The nanobody studied here covers a patch of a DUF2007 domain-containing protein, from the Terrabacteria group, where a strand meets a helical stretch and the tail of the sequence shown. The patch combines nonpolar side chains with acidic ones and with exposed backbone. Every structure and outcome that follows is a computational prediction, and none comes from an assay.

Target sequence: MARPKTLVAAAEFDDRSQAEEAWALLNDAGIPANVETDPGPLGRRVVSRVFVHRRDLDEAQRVLTPYVTGLG

Starting nanobody: QVQLVESGGGLVQAGGSLRLSCAASERLSRNYVVGWFRQAPGKEREFVAAILIIFARTDYADSVKGRFTISRDNNKNTISLQMNSLKPEDTAVYYCAAARYVGGSRSPDDYDHWGQGTQVTVSS

Backbone model:
């Protein structure tokens, strides 16, 4: 299934729960977002991505910066 | 403890290309920033490029923009620096550095882990 061209990945996570936390932060900031988890090829790690509209990318990454710097 | 090892340095003629690699001893968490710095004899260590892994965001010194590309191999603990259109002024020891990102990427003080360095020599 093709993603709309106006949506871009704002962040990638190894853990879907982290992507969902990021999504919640973006929602709280009024930024629409979608979480998609790609199935990995055999022997590869699954990646969860948070997508936002291209126009929101810079703001989304600003909103997520404290969350990202708090990840241990 | 994260350990970093650079490879890919060498002697190349001006206008040529080299690809440096930085191998980490373990997979870096996506909240890491990885940078490349260089140091020529008699000069201070200077910023070359950085990648903030979680955002896939890259940053470059003005002197290398358009010529150098930092990238991460998604399936390896490796950060690469592709260096094209090399000039004699690019001659230096190149260092890979990494740290958990806390807001900065351009200063050596932003980084906790350093490789031993790899020599790049560009002859005219």

Residues are numbered sequentially along each chain, not by an antibody scheme. At the outset, Arg27 and Arg30 of the binder's CDR1 form salt bridges with target Asp14, Arg30 also pairs with Glu12, and binder Asn31 meets target Leu71. In CDR2, Ile54 lies against the target's strand, Phe55 spans strand and helix, and Arg57 pairs with target Asp58. In CDR3, Arg100 and Tyr101 reach target Leu71 and Thr69, respectively. Each step edits the incumbent, the best design so far, and is compared with it.

The first step combines p.Phe55Val in CDR2 with p.Val102Met in CDR3, and is expected to reduce affinity. Binder Phe55 rests on target Ala11, Gln61, Leu64, Thr65 and Val68, whereas Val102 only grazes Thr69. The variant yields no reliable binding geometry. Losing the broad ring is a plausible cause, but the two edits cannot be separated, and neither is kept.

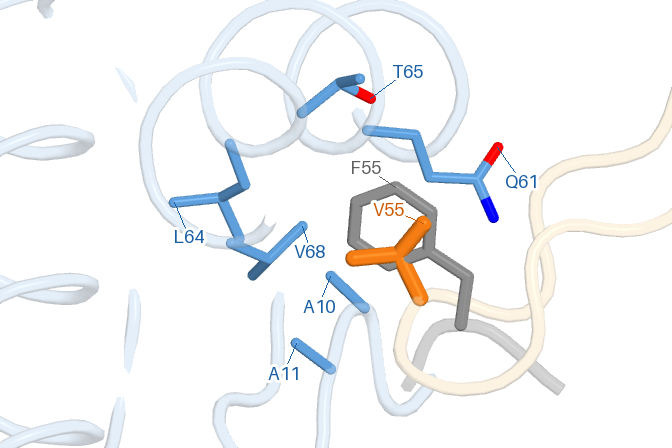
The p.Phe55Val site beside target Ala11, Gln61, Leu64, Thr65 and Val68, with the old side chain gray, the new one orange and target residues blue. These views use one predicted model apiece and draw its polar contacts as dashes; the text follows the consensus of the predictions, so the two can differ.

Next comes p.Val102Arg alone, which is superior by the score and is carried forward. Like the valine, the arginine makes only glancing contact with target Thr69, so the contacts do not explain the gain. The target's net negative charge may suit an added cation, although no salt bridge appears.

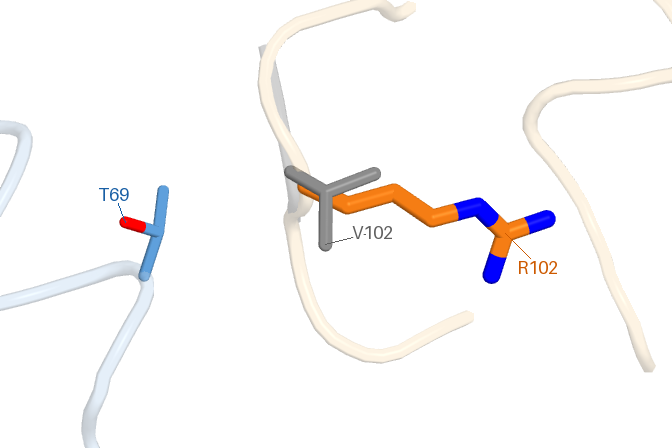
Close-up of p.Val102Arg with target Thr69.

With p.Ile54Val in CDR2, affinity is expected to fall. Binder Ile54 makes a backbone-to-backbone hydrogen bond with target Glu12 and lays its side chain against Phe13 and Val68. Valine is shorter by one carbon and might fill this space less well here, but the variant cannot be placed with confidence. The incumbent stands.

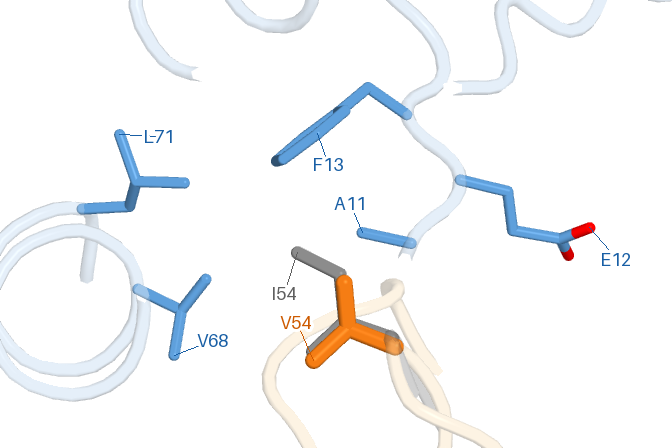
The p.Ile54Val edit among target Glu12, Phe13 and Val68.

The CDR1 edit p.Asn31Ser proves inferior by the score and is dropped. The binder's asparagine donates a hydrogen bond to the backbone of target Leu71. Serine may be too short to reach it, though the lack of a dependable model leaves this unconfirmed.

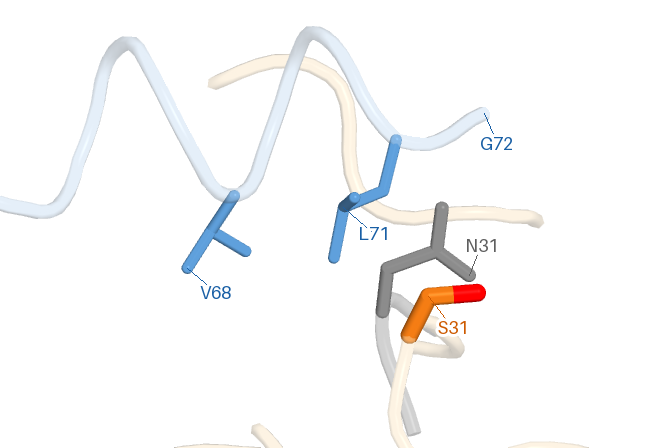
Position of p.Asn31Ser near target Val68, Leu71 and Gly72.

In CDR2, p.Arg57Gly is expected to reduce affinity greatly. Binder Arg57 forms a salt bridge with target Asp58 and a hydrogen bond with Gln61. Glycine has no side chain to supply either and may also loosen the loop. No convincing complex emerges, and the arginine stays.

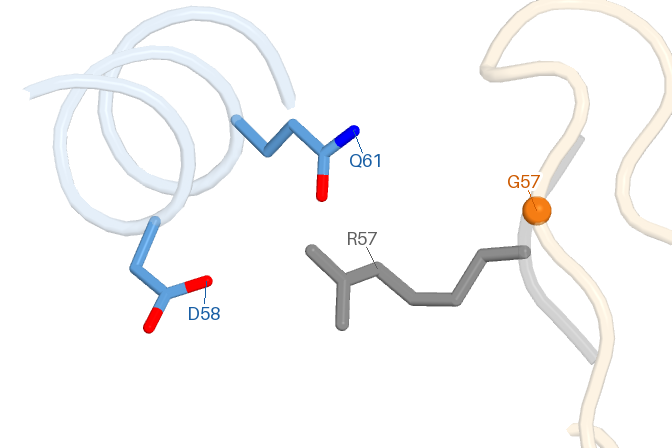
View of p.Arg57Gly with target Asp58 and Gln61.

The CDR3 edit p.Arg100Thr is expected to enhance affinity and joins the incumbent. By this point binder Arg100 is modelled against target Gly72, without its initial hydrogen bond to Leu71, and threonine keeps that packing. The contacts thus show no cause for the gain. Possibly a compact side chain does the same job with less flexibility to surrender on binding.

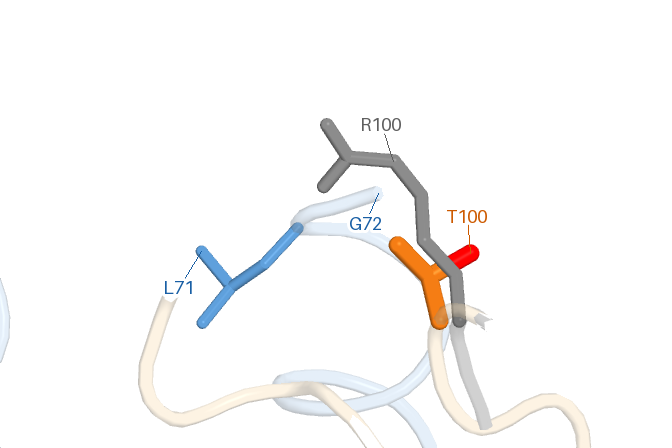
Close-up of p.Arg100Thr beside target Leu71 and Gly72.

Applied to this new incumbent, p.Ile54Val is inferior by the score. This time a model is available, and valine retains the backbone bond to target Glu12 and the packing on Phe13 and Val68. The losses lie elsewhere: binder Arg30 no longer packs against target Asp14 and Val47, and binder Arg57 gives up its salt bridge to Asp58. A small edit may therefore shift how neighbouring loops sit. Ile54 is retained.

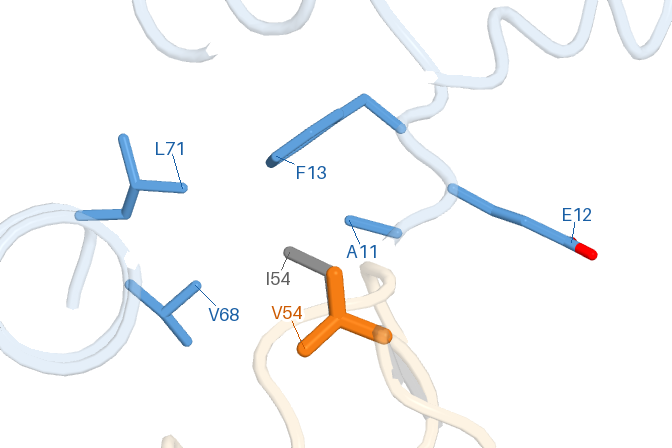
The p.Ile54Val site with target Ala11, Glu12, Phe13 and Val68.

For p.Asn31Phe, a large reduction in affinity is expected. Binder Asn31 now packs against target Leu71, a nonpolar neighbour that might seem to invite an aromatic ring. Yet the variant finds no credible placement, which suggests that the ring fits poorly here, and it is discarded.

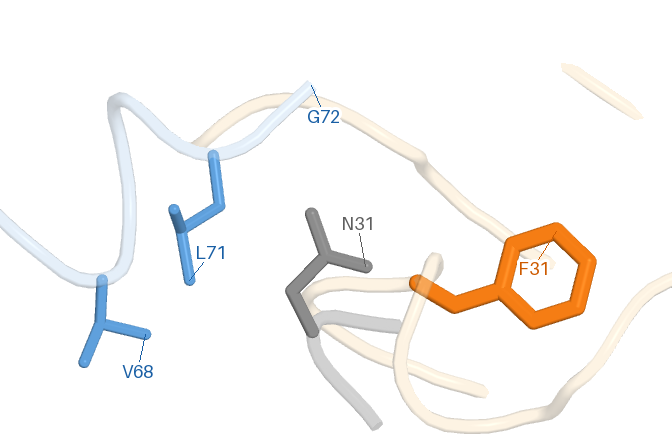
The p.Asn31Phe edit next to target Val68, Leu71 and Gly72.

The next step, p.Ile53Thr in CDR2, is superior by the score and is adopted. The binder's isoleucine has no consistent contact with the target, while threonine just brushes Glu12. A small polar group may be a better neighbour for that carboxylate, but so faint a contact is weak evidence for a mechanism.

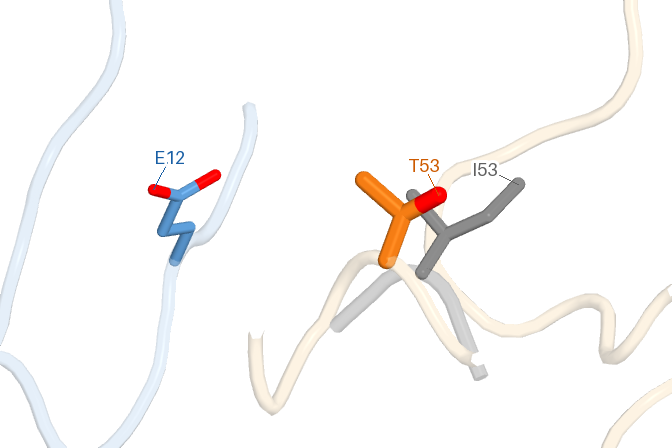
View of p.Ile53Thr with target Glu12.

Back in CDR1, p.Asn31Arg is far inferior by the score. In this incumbent binder Asn31 only skims target Val68, Leu71 and Gly72. Arginine packs more definitely on Leu71, but binder Thr100 loses its contact with Gly72. The longer side chain may disturb the way the target's tail lies against CDR3, and it is not kept.

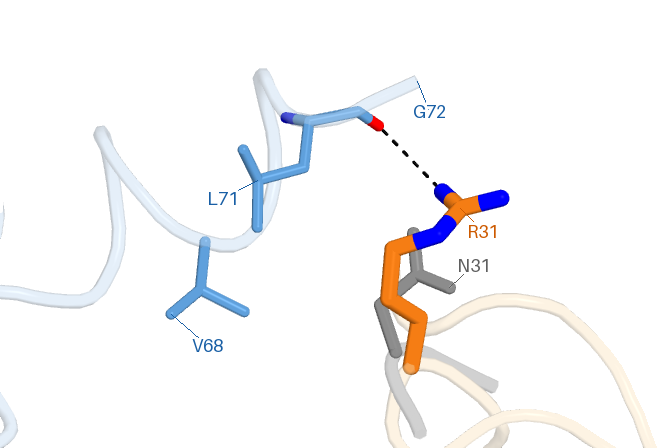
Close-up of p.Asn31Arg with target Val68, Leu71 and Gly72.

Together, p.Ser29Thr in CDR1 and p.Ile54Val in CDR2 are expected to enhance affinity, and both are carried forward. Binder Ser29 has no stable target contact, whereas Thr29 lightly touches Asp14. Val54 preserves the isoleucine's contacts with target Glu12, Phe13 and Val68. Since valine alone has twice fared worse, it is tempting to credit Thr29. However, that edit is not tested alone, and the background now includes Thr53, so the gain belongs to the pair in this context.

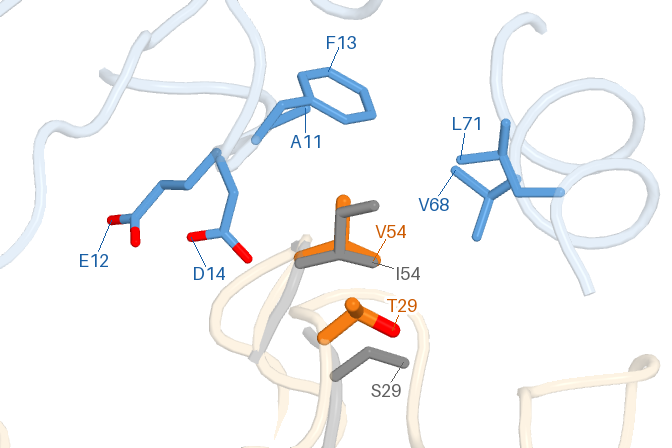
The p.Ser29Thr and p.Ile54Val edits with target Glu12, Phe13, Asp14 and Val68.

The edit p.Arg102Asn is expected to reduce affinity sharply. Binder Arg102 still hardly meets target Thr69, yet with asparagine no trustworthy complex is obtained. Arginine has now outperformed both valine and asparagine, which is compatible with a role for its charge or for loop shape, though direct contacts account for neither result. Arg102 remains.

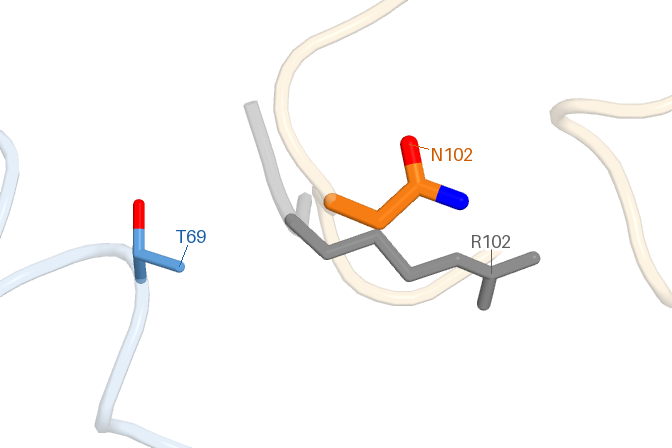
Position of p.Arg102Asn near target Thr69.

Adding a hydroxyl through p.Phe55Tyr gives a design that is far inferior by the score. Tyrosine still packs on target Ala11, Gln61 and Val68, and it makes hydrogen bonds to the backbone of Gln61 and Thr65 and to the Thr65 side chain. It loses the packing on Leu64 and Thr65, along with the bond from the binder's backbone to Gln61. The new bonds apparently fail to repay a poorer seating of the ring, and Phe55 stays.

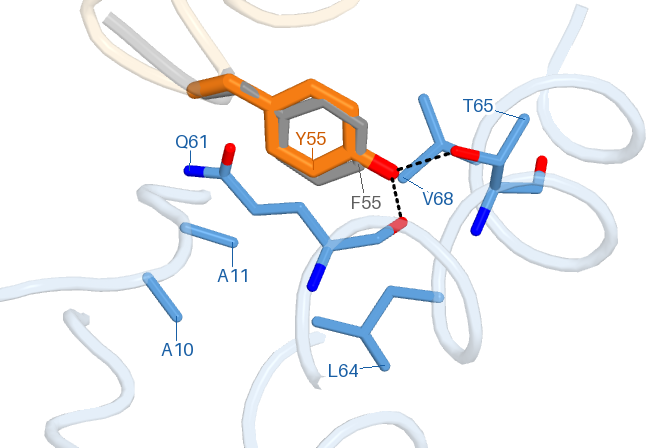
The p.Phe55Tyr edit among target Ala11, Gln61, Leu64, Thr65 and Val68.

In CDR1, p.Arg30Asn is expected to enhance affinity and enters the incumbent. Binder Arg30 forms salt bridges with target Glu12 and Asp14 and packs on both, as well as on Phe13 and Val47. Asparagine gives up the salt bridges but hydrogen-bonds to the side chain and backbone of Glu12. It also packs on Asp14 and bonds to it through its own backbone, while binder Thr29 settles against the same aspartate. A short polar residue seems to let the loop fit the strand more closely.

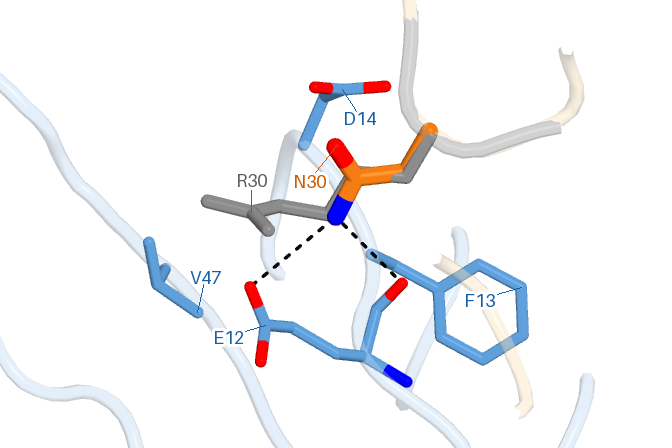
View of p.Arg30Asn with target Glu12, Phe13, Asp14 and Val47.

Shortening that residue further with p.Asn30Ser leaves expected affinity essentially unchanged, so the incumbent keeps asparagine. Serine preserves the hydrogen bond to the backbone of target Glu12 and the bond from the binder's backbone to Asp14. It loses the bond to the Glu12 side chain and the packing on Asp14. The two shared bonds, both involving backbone, may therefore be the ones that matter most.

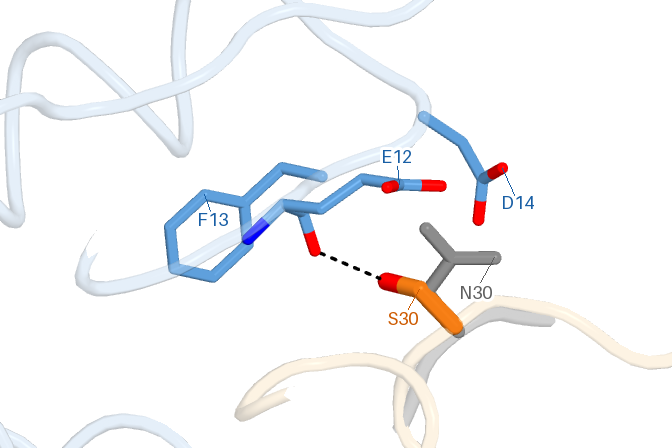
Close-up of p.Asn30Ser with target Glu12, Phe13 and Asp14.

Nearby, p.Arg27Leu is far inferior by the score and is rejected. Binder Arg27 forms a salt bridge with target Asp14 while lying against the like-charged Arg45. Leucine removes that potential repulsion and still packs on Arg45, but the salt bridge disappears, as does a hydrogen bond from binder Asn30 to target Glu12. The attraction to Asp14 appears to outweigh the unfavourable neighbour.

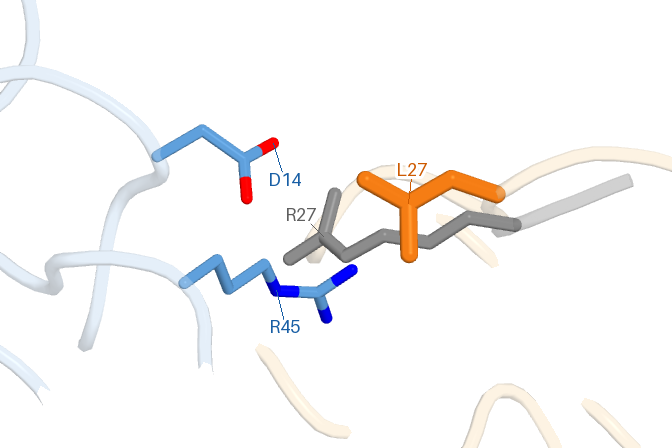
The p.Arg27Leu edit beside target Asp14 and Arg45.

With p.Phe55Asn, expected affinity drops steeply, and the edit is set aside. A small amide probably cannot replace the ring's packing across target Ala11, Gln61, Leu64, Thr65 and Val68, and the variant has no well-defined binding mode. Together with the tyrosine result, this points to a site that prefers a large, wholly nonpolar side chain.

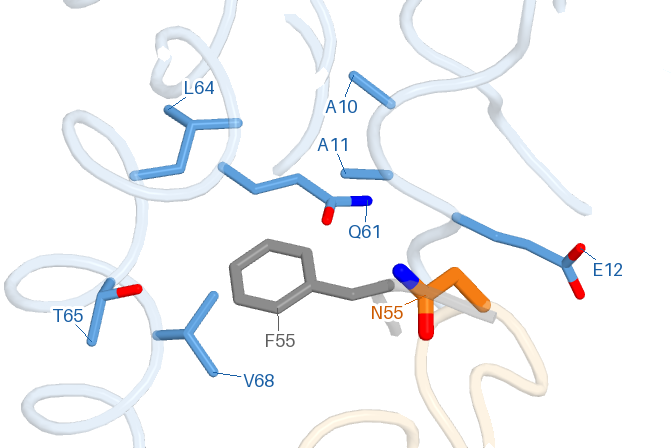
The p.Phe55Asn variant laid onto the earlier design's pose, with target Ala11, Gln61, Leu64, Thr65 and Val68.

The CDR1 edit p.Asn31Lys is expected to reduce affinity by a wide margin. The binder's asparagine packs on target Leu71, which lysine only grazes, and binder Thr100 loses Gly72, as it does with arginine at position 31. Three larger residues have now fared much worse and a smaller one plainly worse, suggesting a narrow tolerance for size and shape. Asn31 is retained.

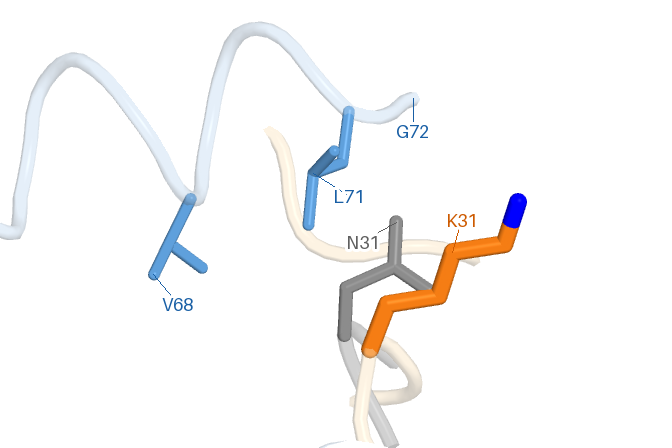
View of p.Asn31Lys near target Val68, Leu71 and Gly72.

In CDR3, p.Tyr101Leu comes out far inferior by the score and is not adopted. Binder Tyr101 lies against target Thr69, and the leucine variant cannot be positioned reliably. The flat ring may provide a surface, or support a loop shape, that a branched aliphatic side chain does not.

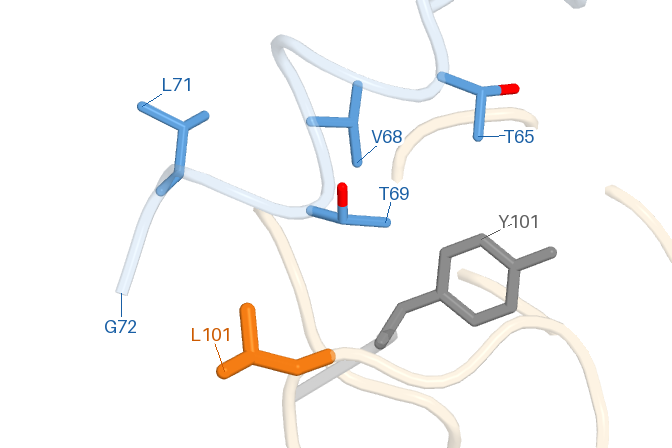
Close-up of p.Tyr101Leu with target Thr65, Val68, Thr69 and Leu71.

The best design overall is the one established by p.Arg30Asn. It carries p.Ser29Thr, p.Arg30Asn, p.Ile53Thr, p.Ile54Val, p.Arg100Thr and p.Val102Arg. It is far superior to the starting nanobody by the score, and its interface is predicted with confidence.

Final nanobody: QVQLVESGGGLVQAGGSLRLSCAASERLTNNYVVGWFRQAPGKEREFVAAILTVFARTDYADSVKGRFTISRDNNKNTISLQMNSLKPEDTAVYYCAAATYRGGSRSPDDYDHWGQGTQVTVSS

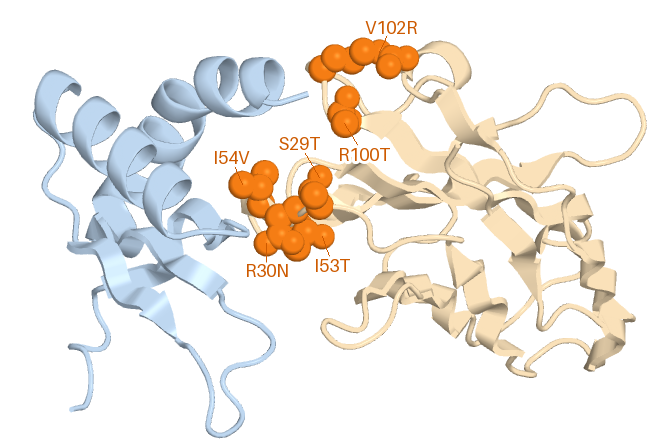
The whole final complex, with the target pale blue, the binder pale orange and side chains that differ from the start as orange spheres.

Against this target, the predictions favour a nonpolar centre flanked by charge pairs. Binder Phe55 covers the surface formed by target Ala11, Gln61, Leu64, Thr65 and Val68. Beside it, a branched aliphatic residue at position 54 packs on target Phe13 and Val68 and pairs its backbone with Glu12, with valine succeeding only in the company of Thr29 and Thr53. Arginines at binder positions 27 and 57 engage target Asp14 and Asp58. Position 30 does better with a short hydrogen-bonding residue, asparagine or serine, than with arginine. Towards the target's tail, the favoured binder residues are Asn31 on Leu71, a compact Thr100 on Gly72 and an aromatic Tyr101 on Thr69. Thr53 and Arg102 are also preferred, although they scarcely touch the target.

The predictions disfavour adding polarity at binder position 55, enlarging or shortening Asn31, exchanging Tyr101 for leucine, and removing the arginine at 27, 57 or 102. They also caution against judging an edit by its new bonds alone, since added hydrogen bonds accompany a large loss at position 55, while surrendered salt bridges accompany a gain at position 30.